The target was a DUF1934 family protein from Erysipelotrichaceae, or possibly one domain of it.

Target sequence: MTPFIVLKDLTNDEVVYEGEGTIRTQGGLQVIEFGGKDGAFRYSFDDRHCEITSRQEVTVHLNVGLDPVSHGWIDTPYGRIDVETFTKKYEIQNNVVEVAYTLSLHGNEQLFHFKLEIQEKE

Its site comprised strands bearing Val60, Ile74, Ile81, Leu103, Leu105 and Phe112, together with loops bearing Glu57, Val58, Thr76, Tyr78 and His106. The binder was a nanobody, numbered sequentially along its chain.

Starting nanobody: EVQLVESGGGQVETGGSLRLSCQASGSYSLILVMAWFRQRPGKEREFVATISFSDDSTTYGSSVKGRFTISRDNAKSTVYLQMNSLKPEDTAVYYCYALEYRSSSWGQGTQVTVSS

Modelled complex:
């Protein structure tokens, strides 16, 4: 079964990805992977926590969930950058994972709000 | 994506100084790093200097270390490249670069010409 994945950026009202992906269970977590020529994404999650990895020009490793303060990092060609996340929303409903969080970096912060939808195509 | 606007390029004599500026504007994402690159005539684009927005640490290419200084305005997403003791081999198009959370951006470049 090849699920259809839609990742939306709700802050900018944009579709970041729309296409096929994979879903599996690993160690009690649901793992969704998807991507193409413009990047690769992995959401590994249960009802309390989601580890997000994205690989584009940088590789981002984030933790979001019901424990709102967490740590992540970003690997860049110019070194690793540690970040803090503050989760504003973590909801799983049916086939939708919705996350909202802020990233904080040395006097700057940015809100990110994403909706990951899994659709089954007949 | 940010928009990058460079300024400060021009012509200068050997031993002179120039200061380049790059201002990031537009739809912001979280900027991680800003940098300067250059392309000398007949050469590939090469690294000049970078500044991390996480801790303001800097790095420099070996050919410019000790002569060039990258800095930024902490209240704005603006970086500067102070270029001192300029040599004819510093003649190049200088490009501003911003590395963001989900993307990167290049400026259009500004010409620096160092005459003998």
């Amino acid at each position: 079964m090849t699920p259809f994945i839609v990742l939306k950026d709700l802050t900018n009202d944009e579709v970041v990805y729309e296409g096929e992906g994979t879903i599996r269970t690993q160690g009690g977590l649901q793992v969704i992977e998807f991507g193409g020529k413009d990047g690769a994404f992995r959401y590994s999650f249960d009802d309390r926590h989601c580890e997000i990895t994205s690989r584009q020009e940088v590789t981002v490793h984030l933790n979001v969930g019901l424990d709102p303060v967490s740590h992540g990092w970003i690997d860049t060609p110019y070194g690793r950058i540690d970040v803090e996340t503050f989760t504003k929303k973590y909801e799983i409903q049916n086939n939708v994972v919705e996350v909202a969080y802020t990233l904080s970096l040395h006097g700057n912060e940015q809100l990110f709000h994403f909706k990951l939808e899994i659709q089954e195509k007949e | 994506e940010v928009q990058l606007v460079e300024s400060g390029g021009g012509q200068v004599e050997t031993g002179g100084s120039l200061r380049l500026s790059c201002q990031a504007s537009g739809s912001y994402s979280l900027i991680l790093v800003m940098a300067w690159f250059r392309q000398r005539p007949g050469k590939e684009r090469e690294f000049v200097a970078t500044i991390s927005f996480s801790d303001d640490s800097t790095t420099y290419g070996s050919s410019v270390k000790g002569r060039f200084t990258i800095s930024r305005d902490n209240a704005k997403s603006t970086v500067y490249l102070q270029m001192n003791s300029l040599k004819p081999e510093d003649t190049a198009v200088y490009y501003c670069y911003a590395l963001e959370y989900r993307s990167s951006s290049w400026g259009q470049g500004t010409q620096v010409t160092v005459s003998s």

All structures and outcomes here came from prediction, and none was measured. Each round edited the template, meaning the best binder up to that point, and was compared with it.

Round 1 changed leucine 99 to phenylalanine in CDR3, where the leucine lay against the target's Val58, Thr76 and Tyr78. The edit was expected to lower affinity sharply. No reliable complex emerged, suggesting that a rigid ring did not fit the space the leucine filled.

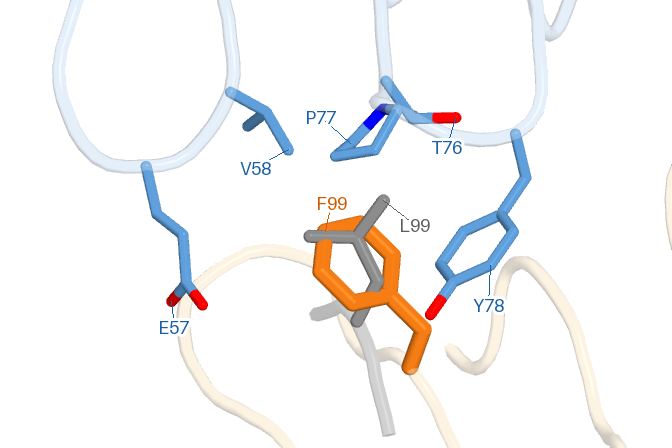
Leucine 99 to phenylalanine by target Val58, Thr76 and Tyr78, with the old side chain gray, the new one orange and target residues blue. In every panel, a dashed line is a polar contact in that particular model; the text follows the consensus of the predictions, so the two can differ.

Round 2 changed isoleucine 31 to leucine, at a CDR1 position that only grazed target Leu105. The variant was predicted to perform like the template. Leucine stayed just as peripheral, and a backbone hydrogen bond from binder Ser104 to target Glu57 disappeared at no apparent cost.

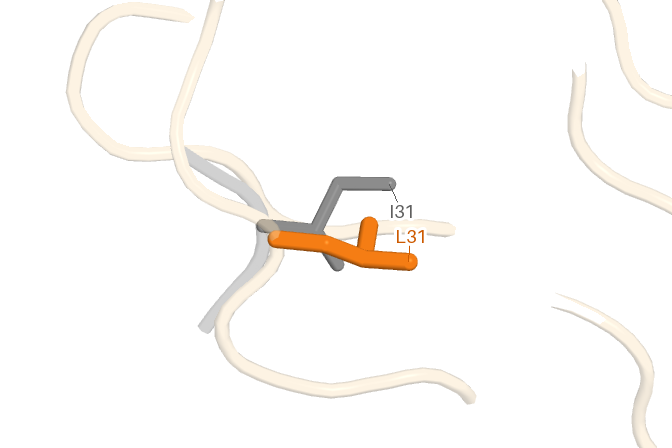
Isoleucine 31 to leucine, with no target residue near enough to draw.

Round 3 changed tyrosine 101 to glycine in CDR3. The tyrosine touched target Val60, Leu62, Ile74, Leu103 and Phe112 and hydrogen-bonded to the target's own Tyr101. The computed outcome was a large loss of binding. The binder had no dependable placement, probably because glycine left this hydrophobic pocket empty and loosened the loop.

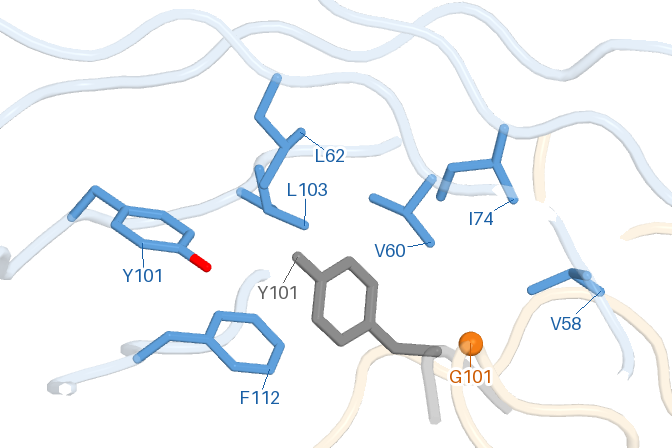
Tyrosine 101 to glycine among target Val60, Leu62, Ile74, Tyr101, Leu103 and Phe112.

Round 4 changed leucine 30 to tryptophan in CDR1, where the leucine rested on target Leu103, Leu105, Asn108 and Gln110. This weakened predicted binding. Tryptophan reached target Ser104 and Phe112 but left Asn108, and binder Ser104 lost its backbone bond to Glu57. The large ring may have seated less well than an aliphatic chain.

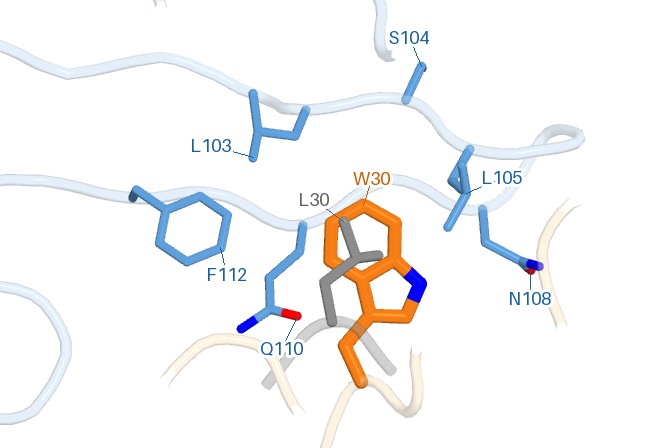
Leucine 30 to tryptophan near target Leu103, Leu105, Asn108, Gln110 and Phe112.

Round 5 combined leucine 30 to glutamine with three CDR3 edits: tyrosine 97 to leucine, glutamate 100 to tryptophan and serine 104 to histidine. On the target, the leucine had covered the Leu103 patch, the tyrosine met Tyr78, the glutamate brushed Val58 and the serine hydrogen-bonded to Glu57. Binding was expected to be far weaker than the template's. No convincing complex formed. A polar group on the hydrophobic patch was a possible cause, but the edits could not be separated.

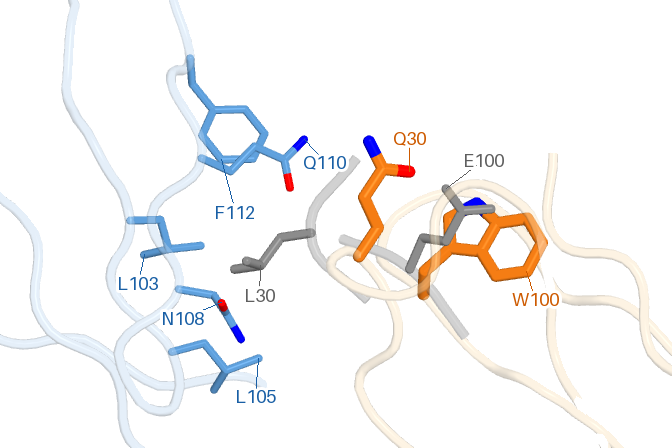
Leucine 30 to glutamine and glutamate 100 to tryptophan, with target Leu103, Leu105, Asn108, Gln110 and Phe112.

Round 6 changed isoleucine 31 to aspartate, tyrosine 97 to tryptophan, glutamate 100 to tyrosine and serine 104 to asparagine. The old residues had respectively skimmed target Leu105, leaned on Tyr78, skimmed Val58 and bonded to Glu57. The set was expected to lower affinity greatly. Without a trustworthy pose, there were no contacts to explain why.

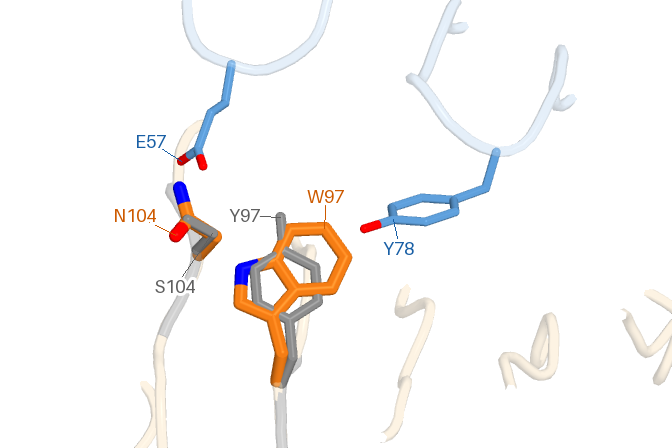
Tyrosine 97 to tryptophan and serine 104 to asparagine, overlaid on the earlier pose beside target Glu57 and Tyr78.

Round 7 changed tyrosine 101 to leucine, at the residue filling the target pocket lined by Val60, Leu62, Ile74, Leu103 and Phe112. The variant was predicted to outperform the template, and replaced it. Leucine kept only Ile74 and Phe112, giving up the bond to target Tyr101, and the backbone bond from binder Ser104 to Glu57 also went. Read alongside glycine, this suggested that the pocket needed hydrophobic filling but took a compact side chain more comfortably than a ring.

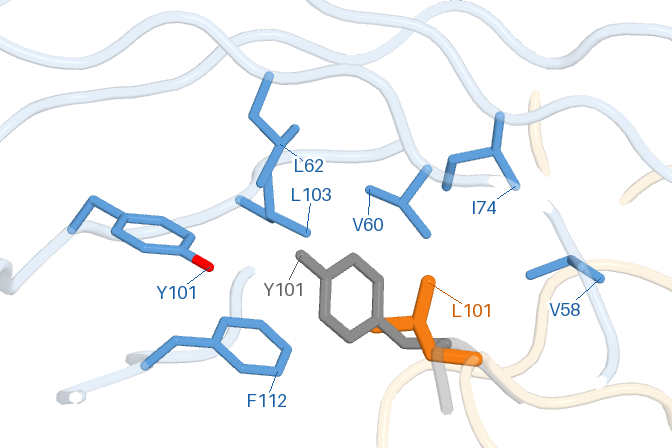
Tyrosine 101 to leucine among target Val60, Ile74, Tyr101, Leu103 and Phe112.

Round 8 changed tyrosine 97 to lysine, replacing a ring that lay on target Tyr78. The modelled outcome was no real change in binding, so the template stayed. Lysine formed a salt bridge with target Glu57, perhaps offsetting the lost packing. CDR1 also shifted: binder Leu30 left Leu105 and Asn108, which binder Leu32 and Ser29 respectively took up, and the backbone of binder Ile31 bonded to His106.

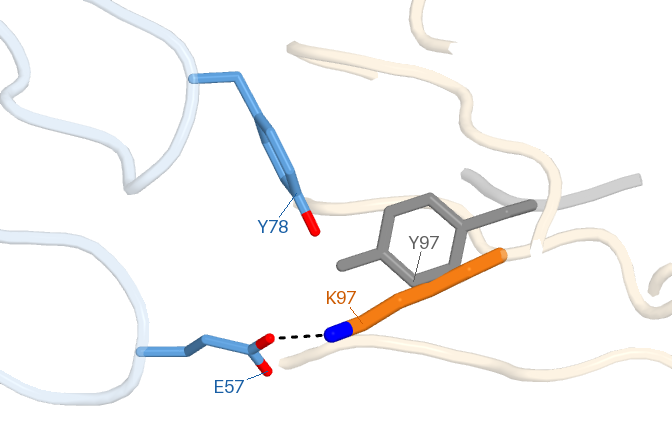
Tyrosine 97 to lysine beside target Glu57 and Tyr78.

Round 9 changed serine 54 to glycine in CDR2. The serine sat against target Ile81 and Leu105, with a backbone hydrogen bond to His106. The edit improved predicted binding and was carried forward. Glycine made only light contact with those residues, so contacts did not explain the gain. Its small size or backbone freedom may have eased a tight approach.

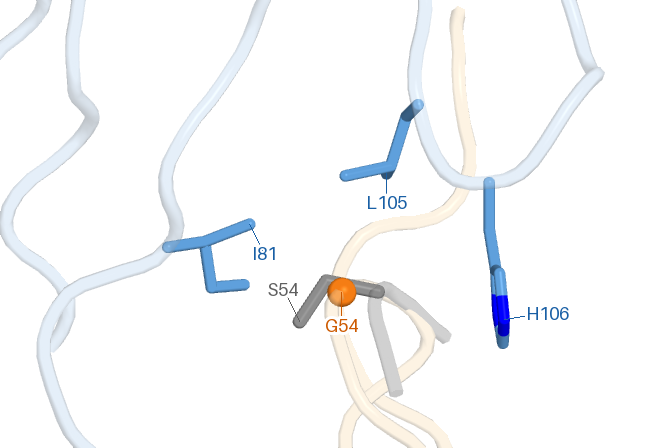
Serine 54 to glycine near target Ile81, Leu105 and His106.

Round 10 changed leucine 30 to isoleucine. The leucine now touched target Leu103, Asn108, Glu109 and Gln110, with a backbone bond to Gln110. Binding was expected to be on par with the template's, and the edit was not kept. Isoleucine added Leu105 but lacked the backbone bond, while binder Leu101 reached Leu103. Either isomer seemed to suit the patch.

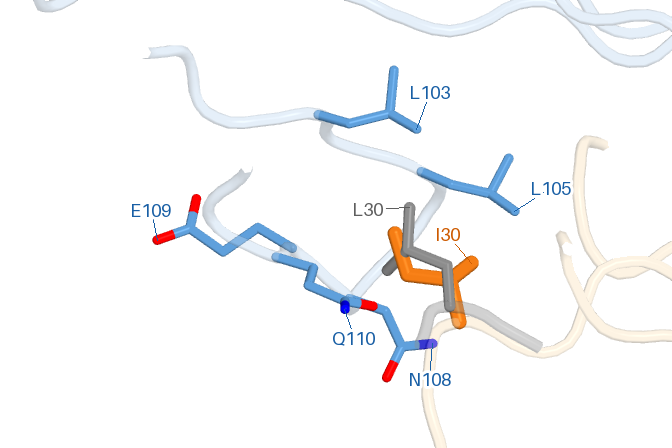
Leucine 30 to isoleucine against target Leu103, Leu105, Asn108, Glu109 and Gln110.

Round 11 changed tyrosine 28 to alanine, serine 29 to aspartate, leucine 30 to isoleucine and leucine 101 to isoleucine. The first two CDR1 residues had only brushed target Gln110, while the leucines occupied the Leu103 patch and the Ile74/Phe112 pocket. The set was expected to raise affinity, and it became the template.

Binder Ala28 grazed Glu109, and Asp29 lay against Gln110 and hydrogen-bonded to it. Binder Ile30 added Leu105 while keeping the backbone bond, Ile101 held the same partners as before, and Arg102 gained contact with Phe112. A carboxylate pairing with the glutamine amide was a plausible contributor, but no edit could be credited alone, and isoleucine 30 by itself had been neutral.

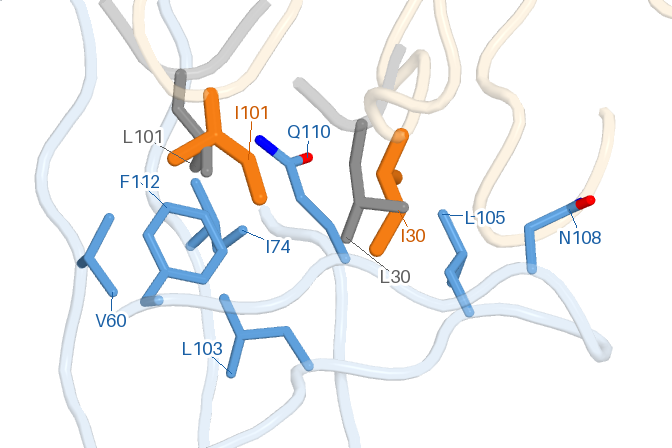
Leucines 30 and 101 to isoleucine, with target Ile74, Leu103, Leu105, Gln110 and Phe112.

Round 12 changed isoleucine 30 to threonine, where the isoleucine spanned target Leu103, Leu105 and Asn108 through Gln110. The variant was predicted to fall far below the template. Threonine hydrogen-bonded to Gln110 but lost the packing. Since both residues are beta-branched, the missing nonpolar surface was the likely cause.

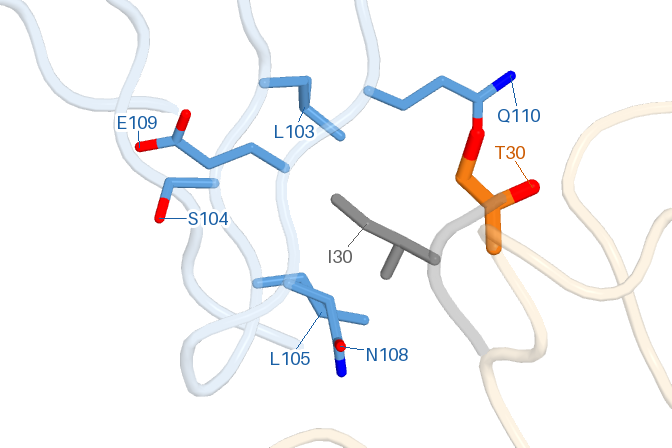
Isoleucine 30 to threonine by target Leu103, Leu105, Asn108 and Gln110.

Round 13 changed glycine 54 to lysine. In this template, the glycine backbone hydrogen-bonded to target His106. The computed outcome was a heavy loss of binding. Lysine pressed on Ile81 and Leu105 and the bond vanished, while binder Ile30 left Leu103 and binder Leu32 left Val58. A long, charged chain between hydrophobic residues probably pushed the loops out of position.

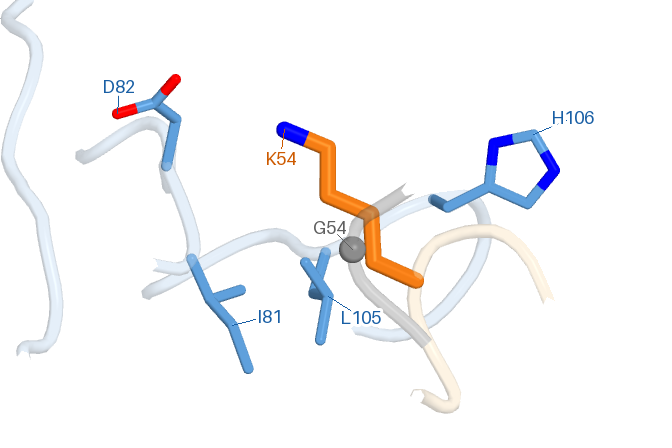
Glycine 54 to lysine near target Ile81, Leu105 and His106.

Round 14 changed isoleucine 30 to leucine, valine 33 to serine, glycine 54 to serine and serine 103 to glycine. The old residues had respectively covered the target's Leu103 patch, contacted Tyr78, bonded to His106 and grazed Glu57. Together the edits greatly weakened predicted binding.

Binder Leu30 lost Leu105, Ser54 kept its bond and met Ile81, and Gly103 stayed marginal. Binder Ser33 scarcely reached Tyr78 and Tyr97 left it, although Ile101 gained Val60. A looser hold on Tyr78 and the reversal of round 9 could both have contributed, but neither was isolated here.

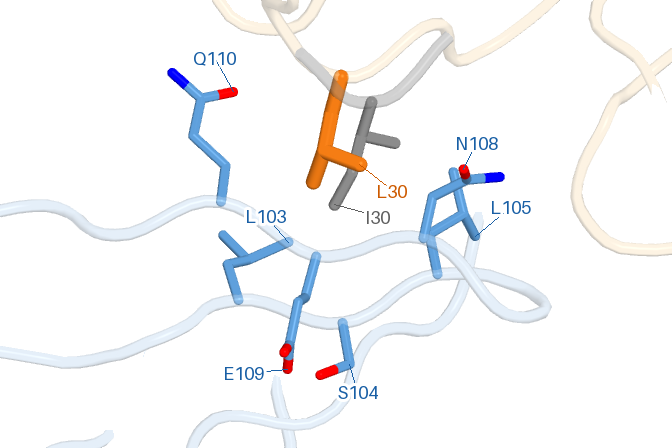
Isoleucine 30 to leucine against target Leu103, Leu105, Asn108, Glu109 and Gln110.

Round 15 changed phenylalanine 53 to valine, at a CDR2 residue whose backbone bonded to target His106. Binding was expected to be weaker than the template's. Valine made no lasting contact, though binder Ile101 picked up Leu103. As the lost bond belonged to the backbone, phenylalanine may have helped by shaping the loop.

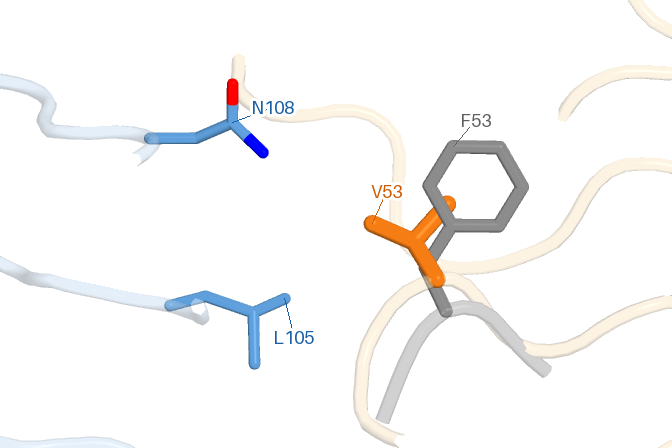
Phenylalanine 53 to valine near target Leu105 and Asn108.

Round 16 changed isoleucine 31 to valine, where the isoleucine just reached target Leu105. The edit was expected to leave affinity intact, and the template was retained. Valine made the same faint contact, and binder Leu32 slipped off Val58. Like round 2, this suggested an edge position tolerant of similar aliphatic residues.

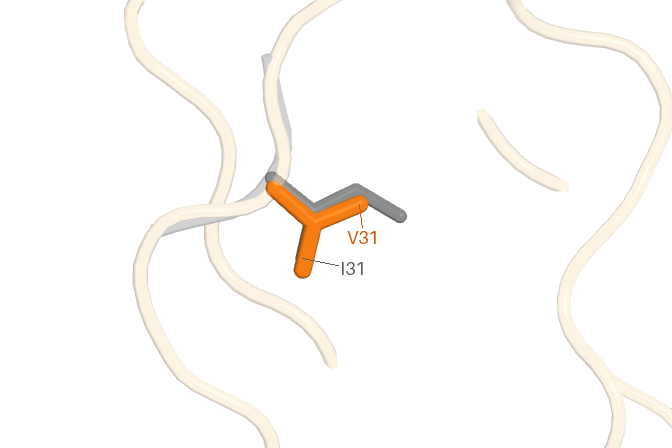
Isoleucine 31 to valine, with no target residue close enough to appear.

Round 17 changed valine 33 to methionine in CDR1, where the valine rested on target Tyr78. The variant was predicted to underperform the template. Methionine touched both Thr76 and Tyr78, but binder Leu99 lost Tyr78. The longer chain seemed to compete with a well-placed neighbor.

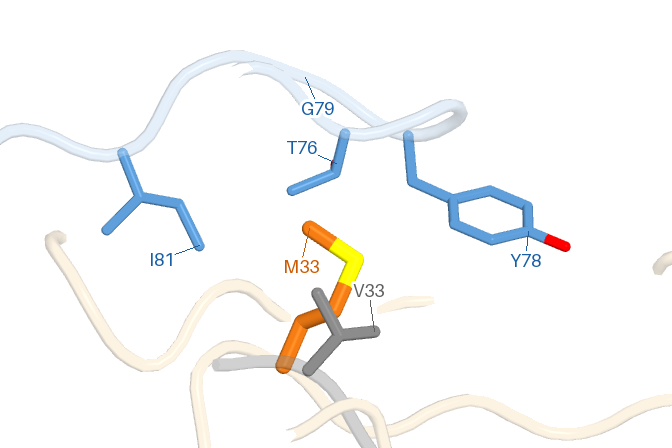
Valine 33 to methionine beside target Thr76, Tyr78 and Ile81.

Round 18 changed serine 52 to tyrosine and phenylalanine 53 to tryptophan in CDR2, plus arginine 102 to tyrosine and serine 103 to lysine in CDR3. The serines had grazed target Ile81 and Glu57 respectively, the phenylalanine backbone bonded to His106, and the arginine lay on Phe112 and formed a salt bridge with Asp9. The modelled outcome was a large loss of binding.

Binder Tyr52 met Tyr78 and Ile81 and bonded to the Tyr78 backbone. Binder Tyr102 met Val60, Phe112 and Phe114 and bonded to target Tyr101, while Ile101 gained Leu103 and Lys103 stayed peripheral. However, Trp53 had no stable partner, and the His106 bonds, the salt bridge and binder Tyr97's contact with Tyr78 were gone. These losses probably outweighed the new packing, though no single edit could be blamed.

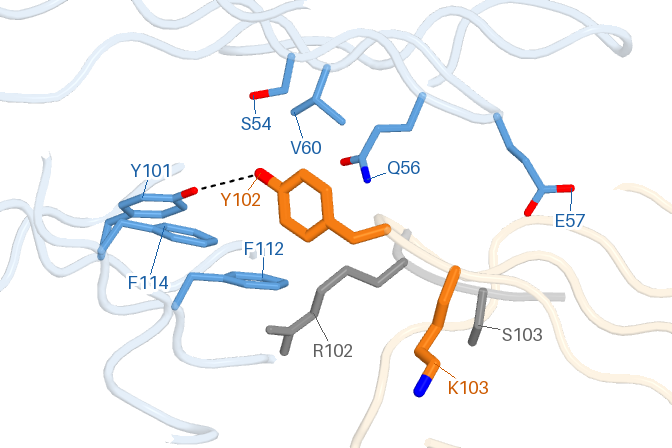
Arginine 102 to tyrosine and serine 103 to lysine, with target Glu57, Val60, Tyr101, Phe112 and Phe114.

The best design was the template from round 11, which had a confidently modelled interface and was predicted to bind far better than the start. It differed from the start by Ala28, Asp29, Ile30, Gly54 and Ile101.

Final nanobody: EVQLVESGGGQVETGGSLRLSCQASGSADIILVMAWFRQRPGKEREFVATISFGDDSTTYGSSVKGRFTISRDNAKSTVYLQMNSLKPEDTAVYYCYALEIRSSSWGQGTQVTVSS

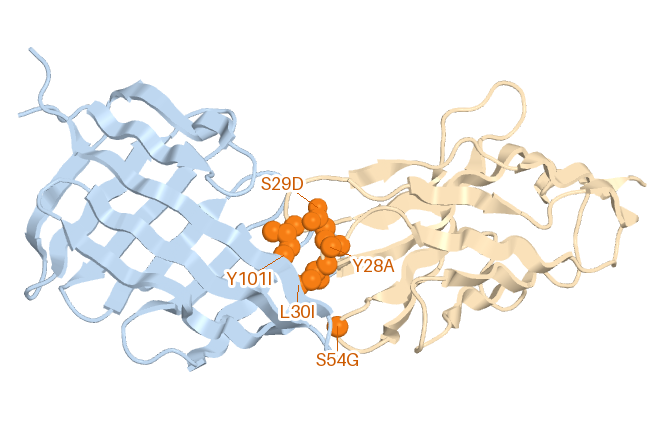
The final complex, with the target pale blue, the binder pale orange and side chains that differ from the start as orange spheres.

For this target, the predictions favored medium-sized aliphatic side chains at the main hydrophobic contacts: leucine or isoleucine at binder position 30 on the target's Leu103 patch, and at position 101 against Ile74 and Phe112. Around target Tyr78 they favored valine at binder position 33 and leucine at 99, while position 97 accepted tyrosine or lysine. Binder Leu32 on Val58, Ile74 and Ile81, and Thr50 on Tyr78, added packing but were never varied.

In CDR2, the predictions favored Phe53 and Gly54, whose backbones bonded to target His106. The best design also paired binder Asp29 with Gln110 and binder Arg102 with Asp9, although neither position was tested alone. The predictions argued against threonine or tryptophan at binder position 30, methionine at 33, valine at 53, lysine at 54, phenylalanine at 99 and glycine at 101. Overall, they favored side chains that fitted the available space over larger ones that reached more of the target.